# Nanobody variants against a Cupriavidus GYD family protein

A tryptophan on a β-strand is the most distinctive residue of the site examined here, on the GYD family protein of Cupriavidus sp. USMAHM13. The site also takes in neighboring strands and a helix rich in charged side chains.

Target sequence, possibly a single domain of the protein: MPTFIMLTRLNPDAVRSPSGLEQLEREAMKRVRQECPDVKWLNSYAVLGPCDYLDVFTASDIETAARVSTLIRTFGHAQTEIWTATEWDRFKEIVRTLPGPG

Starting binder, a nanobody (VHH) of 126 residues: DVQLVESGGGLVQAGGSLRVSCAASGRTFRIYYMGWFRQAPGKEREFVAAIRWSDGITYYADSVKGRFTISRDSAKNTVYLQMNSLKPEDTAVYYCAAIIPFRFPSPRDLDDYDYWGQGTQVTVSS

Predicted starting complex, target first:
């Protein structure tokens, strides 16, 4: 199954308390699990960078990844960005099949 | 991926004790919580107990608190549920489950568990 990385940035005005943030995120992710049950979540981090959360998951196709992203955005608290990713062993196979310079 | 295999289920008389175990294999370094759920015939799967892998903090359903003890052997990637003072209403299939890290994971919420075992039958006779 393809791997996706989801970057999430919280809207500045969406959450005003720590307990409110936790409750909102739990409700959003409950909805995602209900609507996208075949998604497998691999890693999740609260990060200190240009985004607030980084999550890694696998899904059957890009449409499923889009459903995840869109469901989270319908809660109005965050913006999301989805990257496709290739695991290292698979990428090494791709490189091995590339034509050489000679 | 994580695979979970339960063992130790069986038949026991009321008031007796039983210990079930769950061995994890695969990418076990991703496990954040391990827990036990149970499902009696005709009922919904319900939370029993959970343990946070990093520090061993435990959580129990009210119905089992004081009678059941969850513990772990991190070297063997195994979680145990010691069940004492068993009652007929404890009869159920007991499922091992694991949470990998996710936003605000809750050890009591069945929906937060990513991996599940096949279950082991525990039967308590009167």
């Amino acid at each position: 199954m393809p791997t996706f990385i989801m970057l999430t940035r919280l809207n500045p005005d969406a959450v005003r308390s720590p307990s409110g943030l936790e409750q909102l995120e739990r409700e959003a992710m409950k909805r995602v699990r209900q609507e996208c049950p075949d998604v497998k979540w691999l890693n999740s981090y609260a990060v200190l960078g240009p985004c607030d959360y980084l999550d890694v998951f696998t899904a059957s196709d890009i449409e499923t990844a889009a459903r995840v992203s869109t469901l989270i955005r319908t809660f109005g608290h965050a913006q999301t960005e989805i990257w496709t990713a290739t695991e290292w062993d698979r990428f090494k196979e791709i490189v091995r099949t590339l034509p050489g310079p000679g | 991926d994580v695979q979970l295999v339960e063992s130790g289920g069986g038949l026991v008389q009321a008031g007796g004790s039983l210990r079930v175990s769950c061995a994890a294999s695969g990418r076990t370094f991703r496990i954040y919580y391990m827990g036990w759920f149970r499902q009696a015939p005709g009922k919904e799967r319900e939370f029993v107990a959970a343990i946070r892998w990093s520090d061993g903090i435990t959580y129990y359903a009210d119905s089992v608190k004081g009678r059941f003890t969850i513990s772990r052997d991190s070297a063997k990637n195994t979680v145990y549920l010691q069940m004492n003072s068993l009652k007929p209403e404890d009869t159920a299939v007991y499922y091992c489950a694991a949470i990998i890290p996710f936003r605000f994971p809750s050890p009591r919420d069945l929906d937060d568990y990513d991996y599940w075992g096949q279950g082991t039958q525990v039967t308590v006779s009167s």

All structures and outcomes were computed rather than measured, so every statement about binding is a prediction. Residues were numbered sequentially along each chain, without an antibody numbering scheme. Each variant carried a mutation in the binder and was compared with the baseline, the best design up to that point. The first baseline was the starting nanobody, which could not be placed on the target with confidence.

## p.Phe104Glu

The p.Phe104Glu variant ranked worse than the baseline. It replaced an aromatic ring in CDR3, the binder's third complementarity-determining loop, with a negatively charged side chain. Neither design had a reliable placement, so the loss could not be traced to particular contacts.

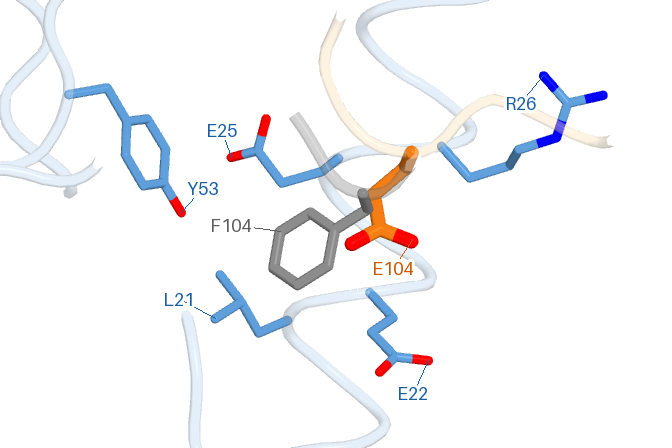
Binder mutation p.Phe104Glu is shown with the old side chain in gray, the new one in orange, and target Leu21, Glu22, Glu25, Arg26 and Tyr53 in blue. These views use one predicted model apiece and draw its polar contacts as dashes; only those that persist from model to model count as bonds in the text.

## p.Arg103Thr

At the adjacent CDR3 position, p.Arg103Thr ranked worse. Threonine is polar, but it has neither the reach nor the positive charge of arginine. The binding mode was uncertain before and after the mutation, leaving open which property mattered.

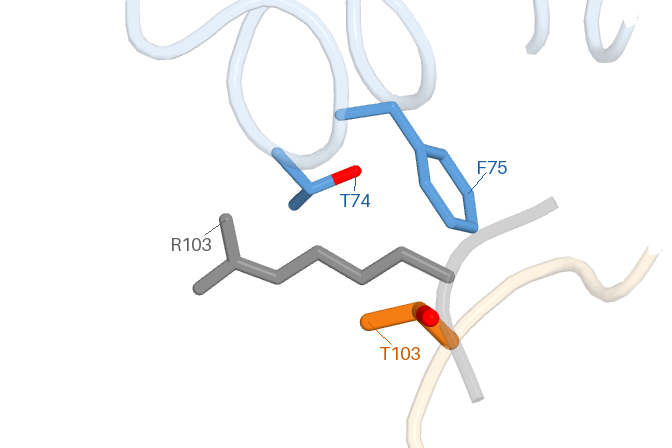
The old binder is laid onto the new pose for p.Arg103Thr, with target Thr74 and Phe75 drawn.

## p.Tyr115Ser

With p.Tyr115Ser, the ranking stayed about the same, and the baseline was kept. The mutation removed an aromatic ring from the end of CDR3 while retaining a hydroxyl group. No dependable contacts could be assigned to either residue.

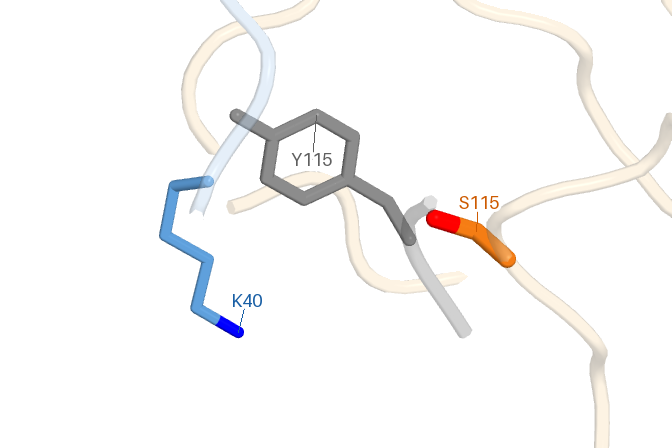
Binder mutation p.Tyr115Ser is shown with target Lys40.

## p.Arg103Met

The p.Arg103Met mutation ranked worse. Methionine preserves much of arginine's length and flexibility but lacks its charged guanidinium tip. Although the pose remained unresolved, the result suggested that a long side chain alone was insufficient at this CDR3 position.

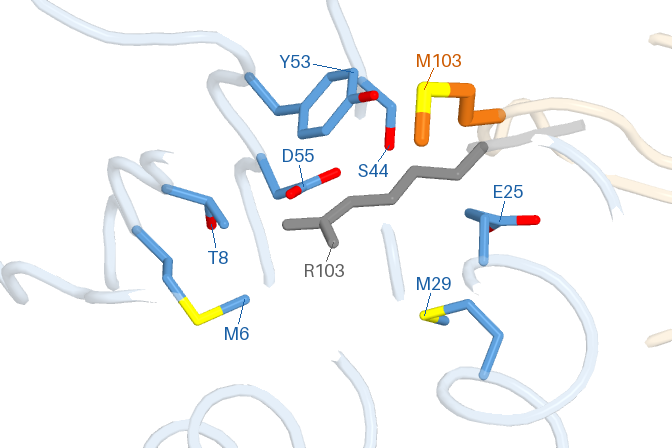
Binder mutation p.Arg103Met is shown among target Met6, Thr8, Glu25, Met29, Ser44, Tyr53 and Asp55.

## p.Asp109Gln

The p.Asp109Gln variant ranked about level with the baseline and was not carried forward. The original CDR3 aspartate had no reliably modelled partner, whereas the longer, neutral glutamine lay against Arg26 on the target helix. The appearance of this contact did not translate into a better rank.

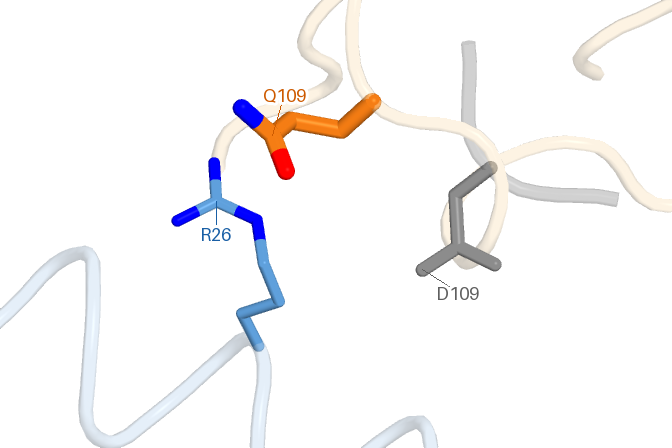
Binder mutation p.Asp109Gln is shown beside target Arg26.

## p.Arg103Tyr

Introducing p.Arg103Tyr gave a design that ranked worse. Tyrosine offers bulk and a hydrogen-bonding hydroxyl, but it is neutral and more rigid than arginine. This CDR3 variant was no more securely placed than the baseline, so contacts offered no explanation.

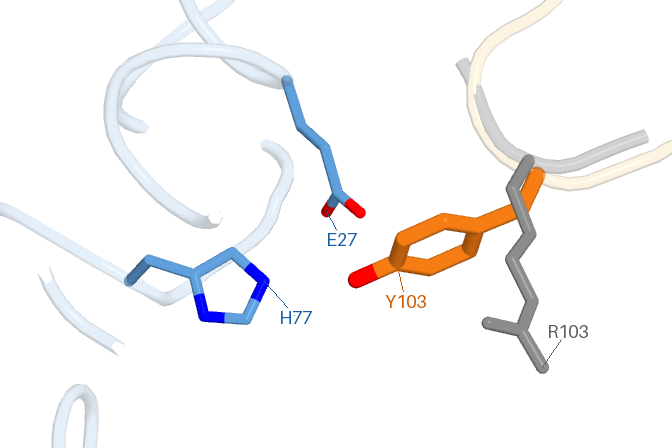
For p.Arg103Tyr, the old binder is superposed on the new pose, with target Glu27 and His77 drawn.

## p.Arg103Leu

The p.Arg103Leu variant also ranked worse. Leucine gave this CDR3 position a hydrophobic side chain unable to form hydrogen bonds or salt bridges. As with methionine, nonpolar surface apparently could not replace the charged group, although no trustworthy pose was available to show why.

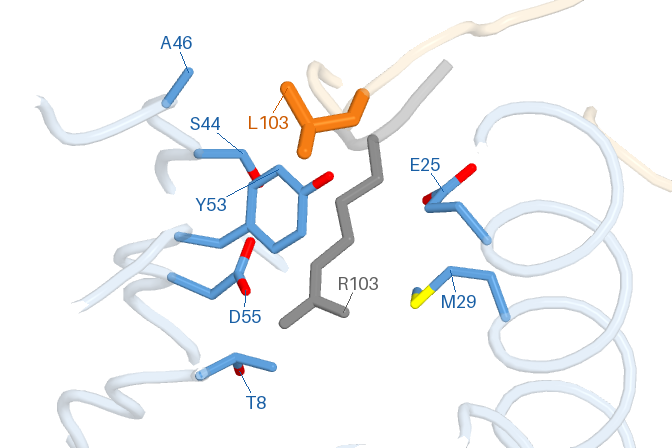
Binder mutation p.Arg103Leu is shown among target Thr8, Glu25, Met29, Ser44, Ala46, Tyr53 and Asp55.

## p.Arg103Val

Shortening the side chain with p.Arg103Val produced a variant that ranked worse, and its placement stayed uncertain. Valine resembles threonine in shape but is nonpolar. The replacements for binder Arg103 differed widely in size and polarity, which pointed to their shared lack of positive charge as the likely cause.

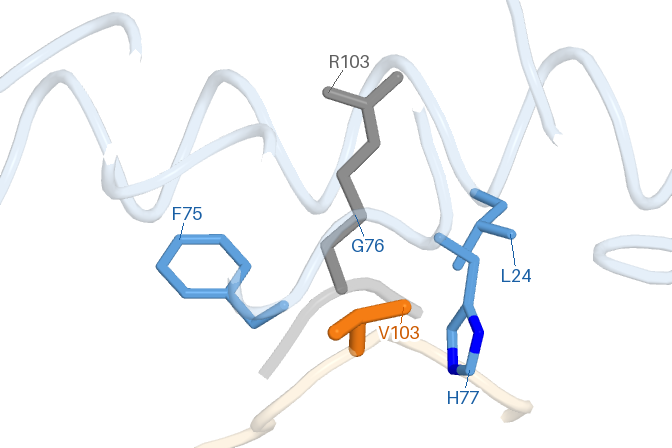
The old binder is overlaid on the new pose for p.Arg103Val, with target Leu24, Phe75, Gly76 and His77 drawn.

## p.Asp111Asn

The ranking was essentially unchanged by p.Asp111Asn. This mutation neutralized a CDR3 carboxylate while preserving the size of the side chain. Neither design settled into a credible pose, so the result said little about the value of that charge in a formed interface. The starting nanobody remained the baseline.

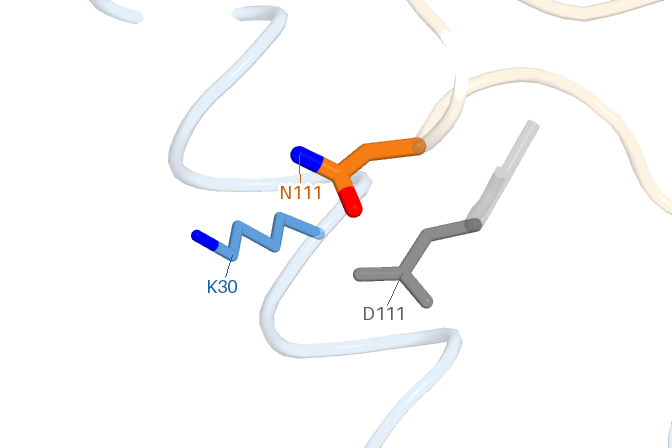
Binder mutation p.Asp111Asn is shown with target Lys30.

## p.Ser106Asp

The p.Ser106Asp variant ranked better and became the baseline. Whereas the design with serine could not be positioned reliably, the new one could, with its CDR3 aspartate resting against target Arg26. A negative charge plausibly suited this stretch of the target helix, which presents Arg26, Lys30 and Arg33. The modelled contact was not a salt bridge, however, so the benefit may have come from general electrostatic attraction or from an effect on loop shape.

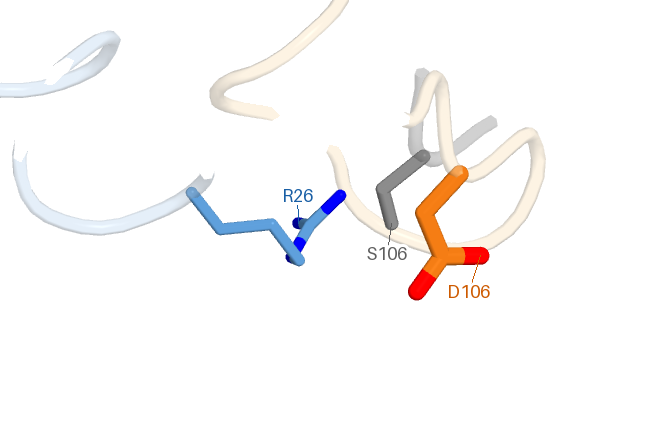
Binder mutation p.Ser106Asp is shown beside target Arg26.

## p.Arg103Phe

Against the baseline carrying Asp106, p.Arg103Phe ranked far worse. Binder Arg103 had formed salt bridges with target Glu25 on the helix and Asp55 on a strand. It had also hydrogen-bonded to target Thr8 and made close contact with Thr8, Met29 and Tyr53. With phenylalanine, the binder could no longer be placed with confidence.

These contacts suggested a common reason for the results at this position. Arginine could extend past the target's methionine and tyrosine to pair with acidic residues, and none of the neutral replacements could supply that charge.

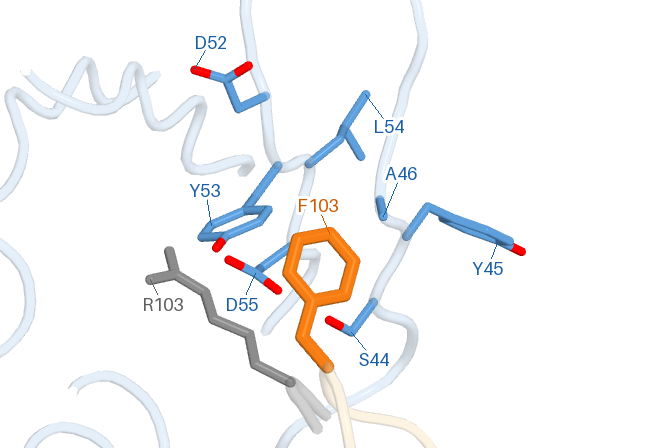
The p.Arg103Phe variant is laid onto the earlier design's pose, with target Ser44, Tyr45, Ala46, Asp52, Tyr53, Leu54 and Asp55 drawn.

## p.Pro105Tyr

The p.Pro105Tyr mutation ranked worse. The CDR3 proline had only grazed target Arg26, yet the tyrosine variant lost the defined binding mode. So marginal a contact hardly explained the result. Proline restricts the backbone, and it may have held the loop in a shape that presented the neighboring side chains to the target.

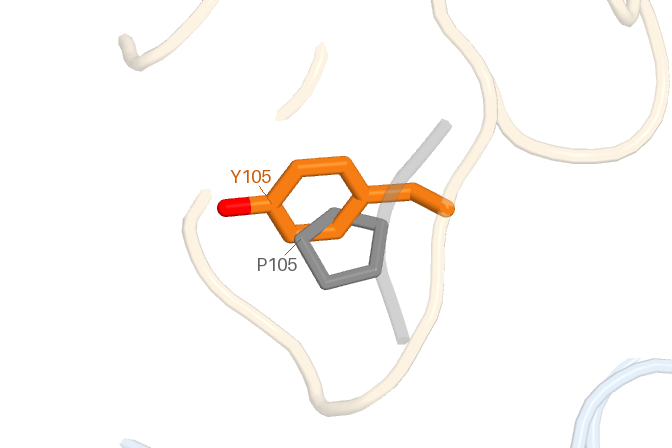
Binder mutation p.Pro105Tyr is shown alone, with no target residue close enough to be drawn.

## p.Phe104Trp

Enlarging the ring with p.Phe104Trp left the ranking about the same, and phenylalanine was retained. Binder Phe104 had lain against target Leu21, Glu22 and Glu25, with a backbone hydrogen bond to Arg26. Tryptophan kept the packing and formed a hydrogen bond to target Tyr53, but lost the one to Arg26.

Elsewhere, binder Pro101 gained contact with target Asn43 and Ser44, and binder Arg103 added packing against target Asp55. Binder Asp112 lost its backbone hydrogen bond to target Arg33. The gains and losses appeared to cancel.

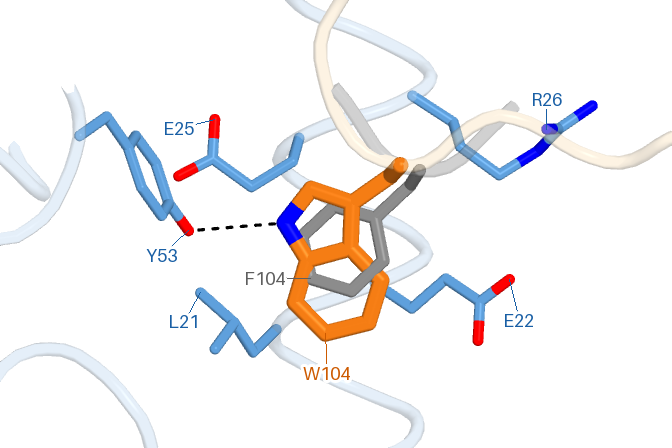
Binder mutation p.Phe104Trp is shown among target Leu21, Glu22, Glu25, Arg26 and Tyr53.

## p.Phe104Asn

The p.Phe104Asn variant ranked far worse. Phenylalanine had covered target Leu21, Glu22 and Glu25, whereas the asparagine design had no convincing placement. Taken with the glutamate and tryptophan results, this suggested that the position needed a broad, largely nonpolar surface. Glutamates are charged at their tips, but their aliphatic stems can support an aromatic ring.

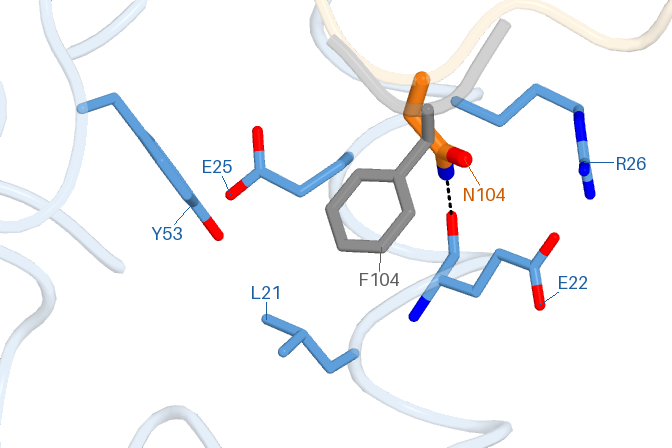
Binder mutation p.Phe104Asn is shown with target Leu21, Glu22, Glu25, Arg26 and Tyr53.

## p.Arg30Asn

In CDR1, p.Arg30Asn ranked better and was carried forward alongside Asp106. Binder Arg30 had simply leaned against target Leu42. The asparagine instead formed hydrogen bonds to the backbone of Leu42 and to Asn43 on the same target strand. A short amide, which can both donate and accept hydrogen bonds, probably suited these polar groups better than a long cation did. The improvement came despite the loss of contact between binder Phe102 and target Arg33.

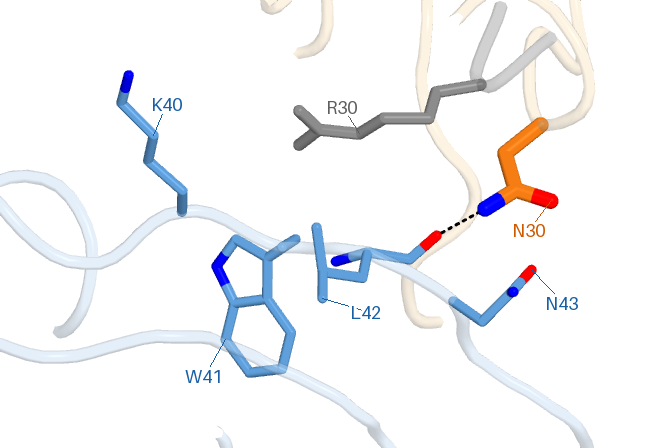
Binder mutation p.Arg30Asn is shown beside target Lys40, Trp41, Leu42 and Asn43.

## p.Phe102Tyr

Made on the baseline with Asn30 and Asp106, p.Phe102Tyr ranked worse. The CDR3 phenylalanine had rested on Met29 of the target helix, and tyrosine touched both Met29 and Arg33. The contacts therefore did not account for the decline. One possibility was that the added hydroxyl was partly shielded from water without gaining a hydrogen-bond partner.

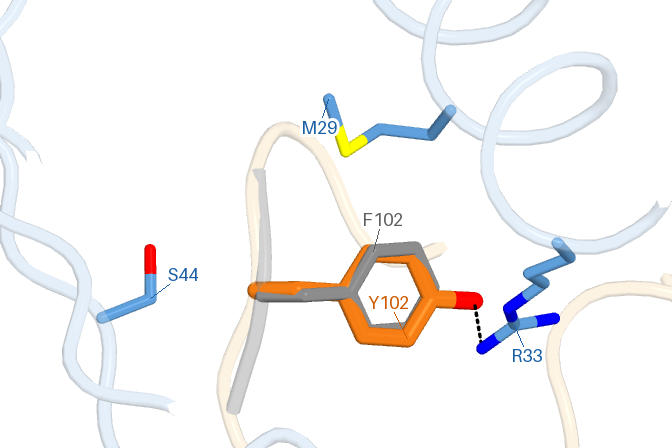
Binder mutation p.Phe102Tyr is shown with target Met29, Arg33 and Ser44.

## p.Ile100Gln

The p.Ile100Gln variant ranked far better and became the baseline, retaining Asn30 and Asp106. The CDR3 isoleucine had made nonpolar contact with target Trp41 and Leu42. Glutamine gave up Leu42 but stayed against Trp41 and added a hydrogen bond to its backbone. Its aliphatic stem and amide tip apparently matched a spot that offered both a packing surface and an available backbone group.

The surrounding loop also adjusted. Binder Pro101 gained contact with target Trp41 and Leu42, and binder Phe102 regained target Arg33, while binder Phe104 lost target Leu21. The large gain may have reflected this reseating as well as the new hydrogen bond.

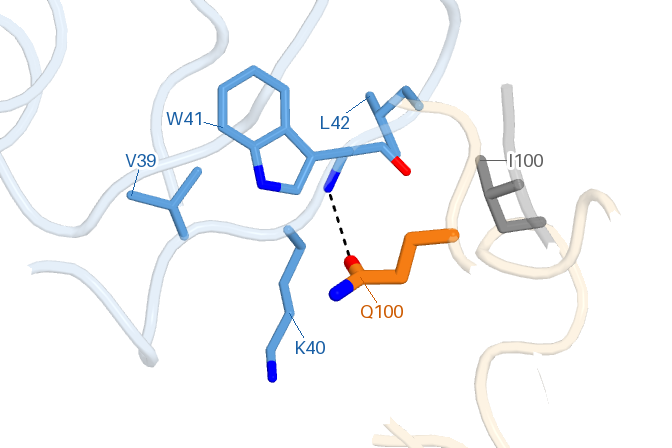
Binder mutation p.Ile100Gln is shown beside target Val39, Lys40, Trp41 and Leu42.

## p.Phe102Tyr

Repeated on the baseline containing Gln100, p.Phe102Tyr again ranked worse. Both rings sat against target Met29, Arg33 and Trp41, and the variant even gained a hydrogen bond between binder Tyr115 and target Lys40. Once more the contacts did not explain the outcome, although its recurrence supported the inference that a hydroxyl was unwelcome here.

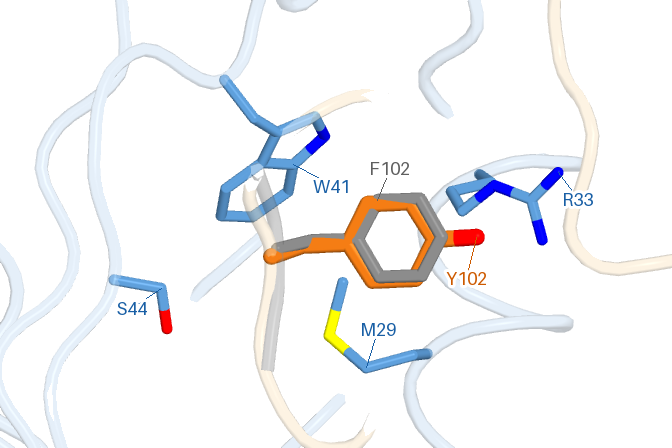
Binder mutation p.Phe102Tyr is shown among target Met29, Arg33, Trp41 and Ser44.

## Final design

The best design overall was p.Arg30Asn/p.Ile100Gln/p.Ser106Asp. It ranked far better than the starting nanobody, and its interface was predicted with moderate confidence.

Final binder sequence: DVQLVESGGGLVQAGGSLRVSCAASGRTFNIYYMGWFRQAPGKEREFVAAIRWSDGITYYADSVKGRFTISRDSAKNTVYLQMNSLKPEDTAVYYCAAIQPFRFPDPRDLDDYDYWGQGTQVTVSS

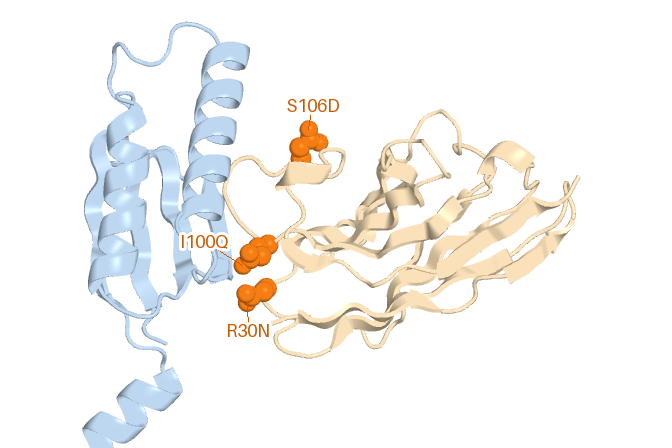
The whole final complex is shown with the target in pale blue, the binder in pale orange, and the side chains that differ from the start as orange spheres.

## What the predictions favored at this site

CDR3 carried most of the modelled interface. At binder position 103 the predictions favored arginine, which formed salt bridges with target Glu25 and Asp55, a hydrogen bond to Thr8 and a backbone hydrogen bond to Ser44. They favored aromatic rings on either side of it. Binder Phe102 lay against target Met29, Arg33 and Trp41, and binder Phe104, for which tryptophan served about equally well, lay against target Glu22, Glu25 and Tyr53.

Along the target strand bearing Trp41, the predictions favored neutral amides able to reach the backbone. Binder Gln100 hydrogen-bonded to target Trp41, with additional packing along the strand from binder Pro101 and Phe29. Asparagine was preferred to arginine at binder position 30, although its hydrogen bonds were not seen in the final model.

Acidic binder residues faced the basic side of the target helix. Asp106 touched target Arg26, while salt bridges joined binder Asp109 to target Arg26 and Lys30, Asp111 to Lys30, Asp112 to Arg26, and Asp114 to Arg33. In the binder framework, Asp1 paired with target Lys40. Among these aspartates, only Asp106 was shown to improve the ranking. Neutralizing Asp109 or Asp111 had made little difference in the starting design.

The predictions argued against a neutral residue at binder position 103, a smaller polar or acidic residue at 104, and tyrosine in place of either Phe102 or Pro105. Overall, they favored a central arginine flanked by aromatic rings, with amides toward the target strand and acidic side chains toward the basic face of the helix.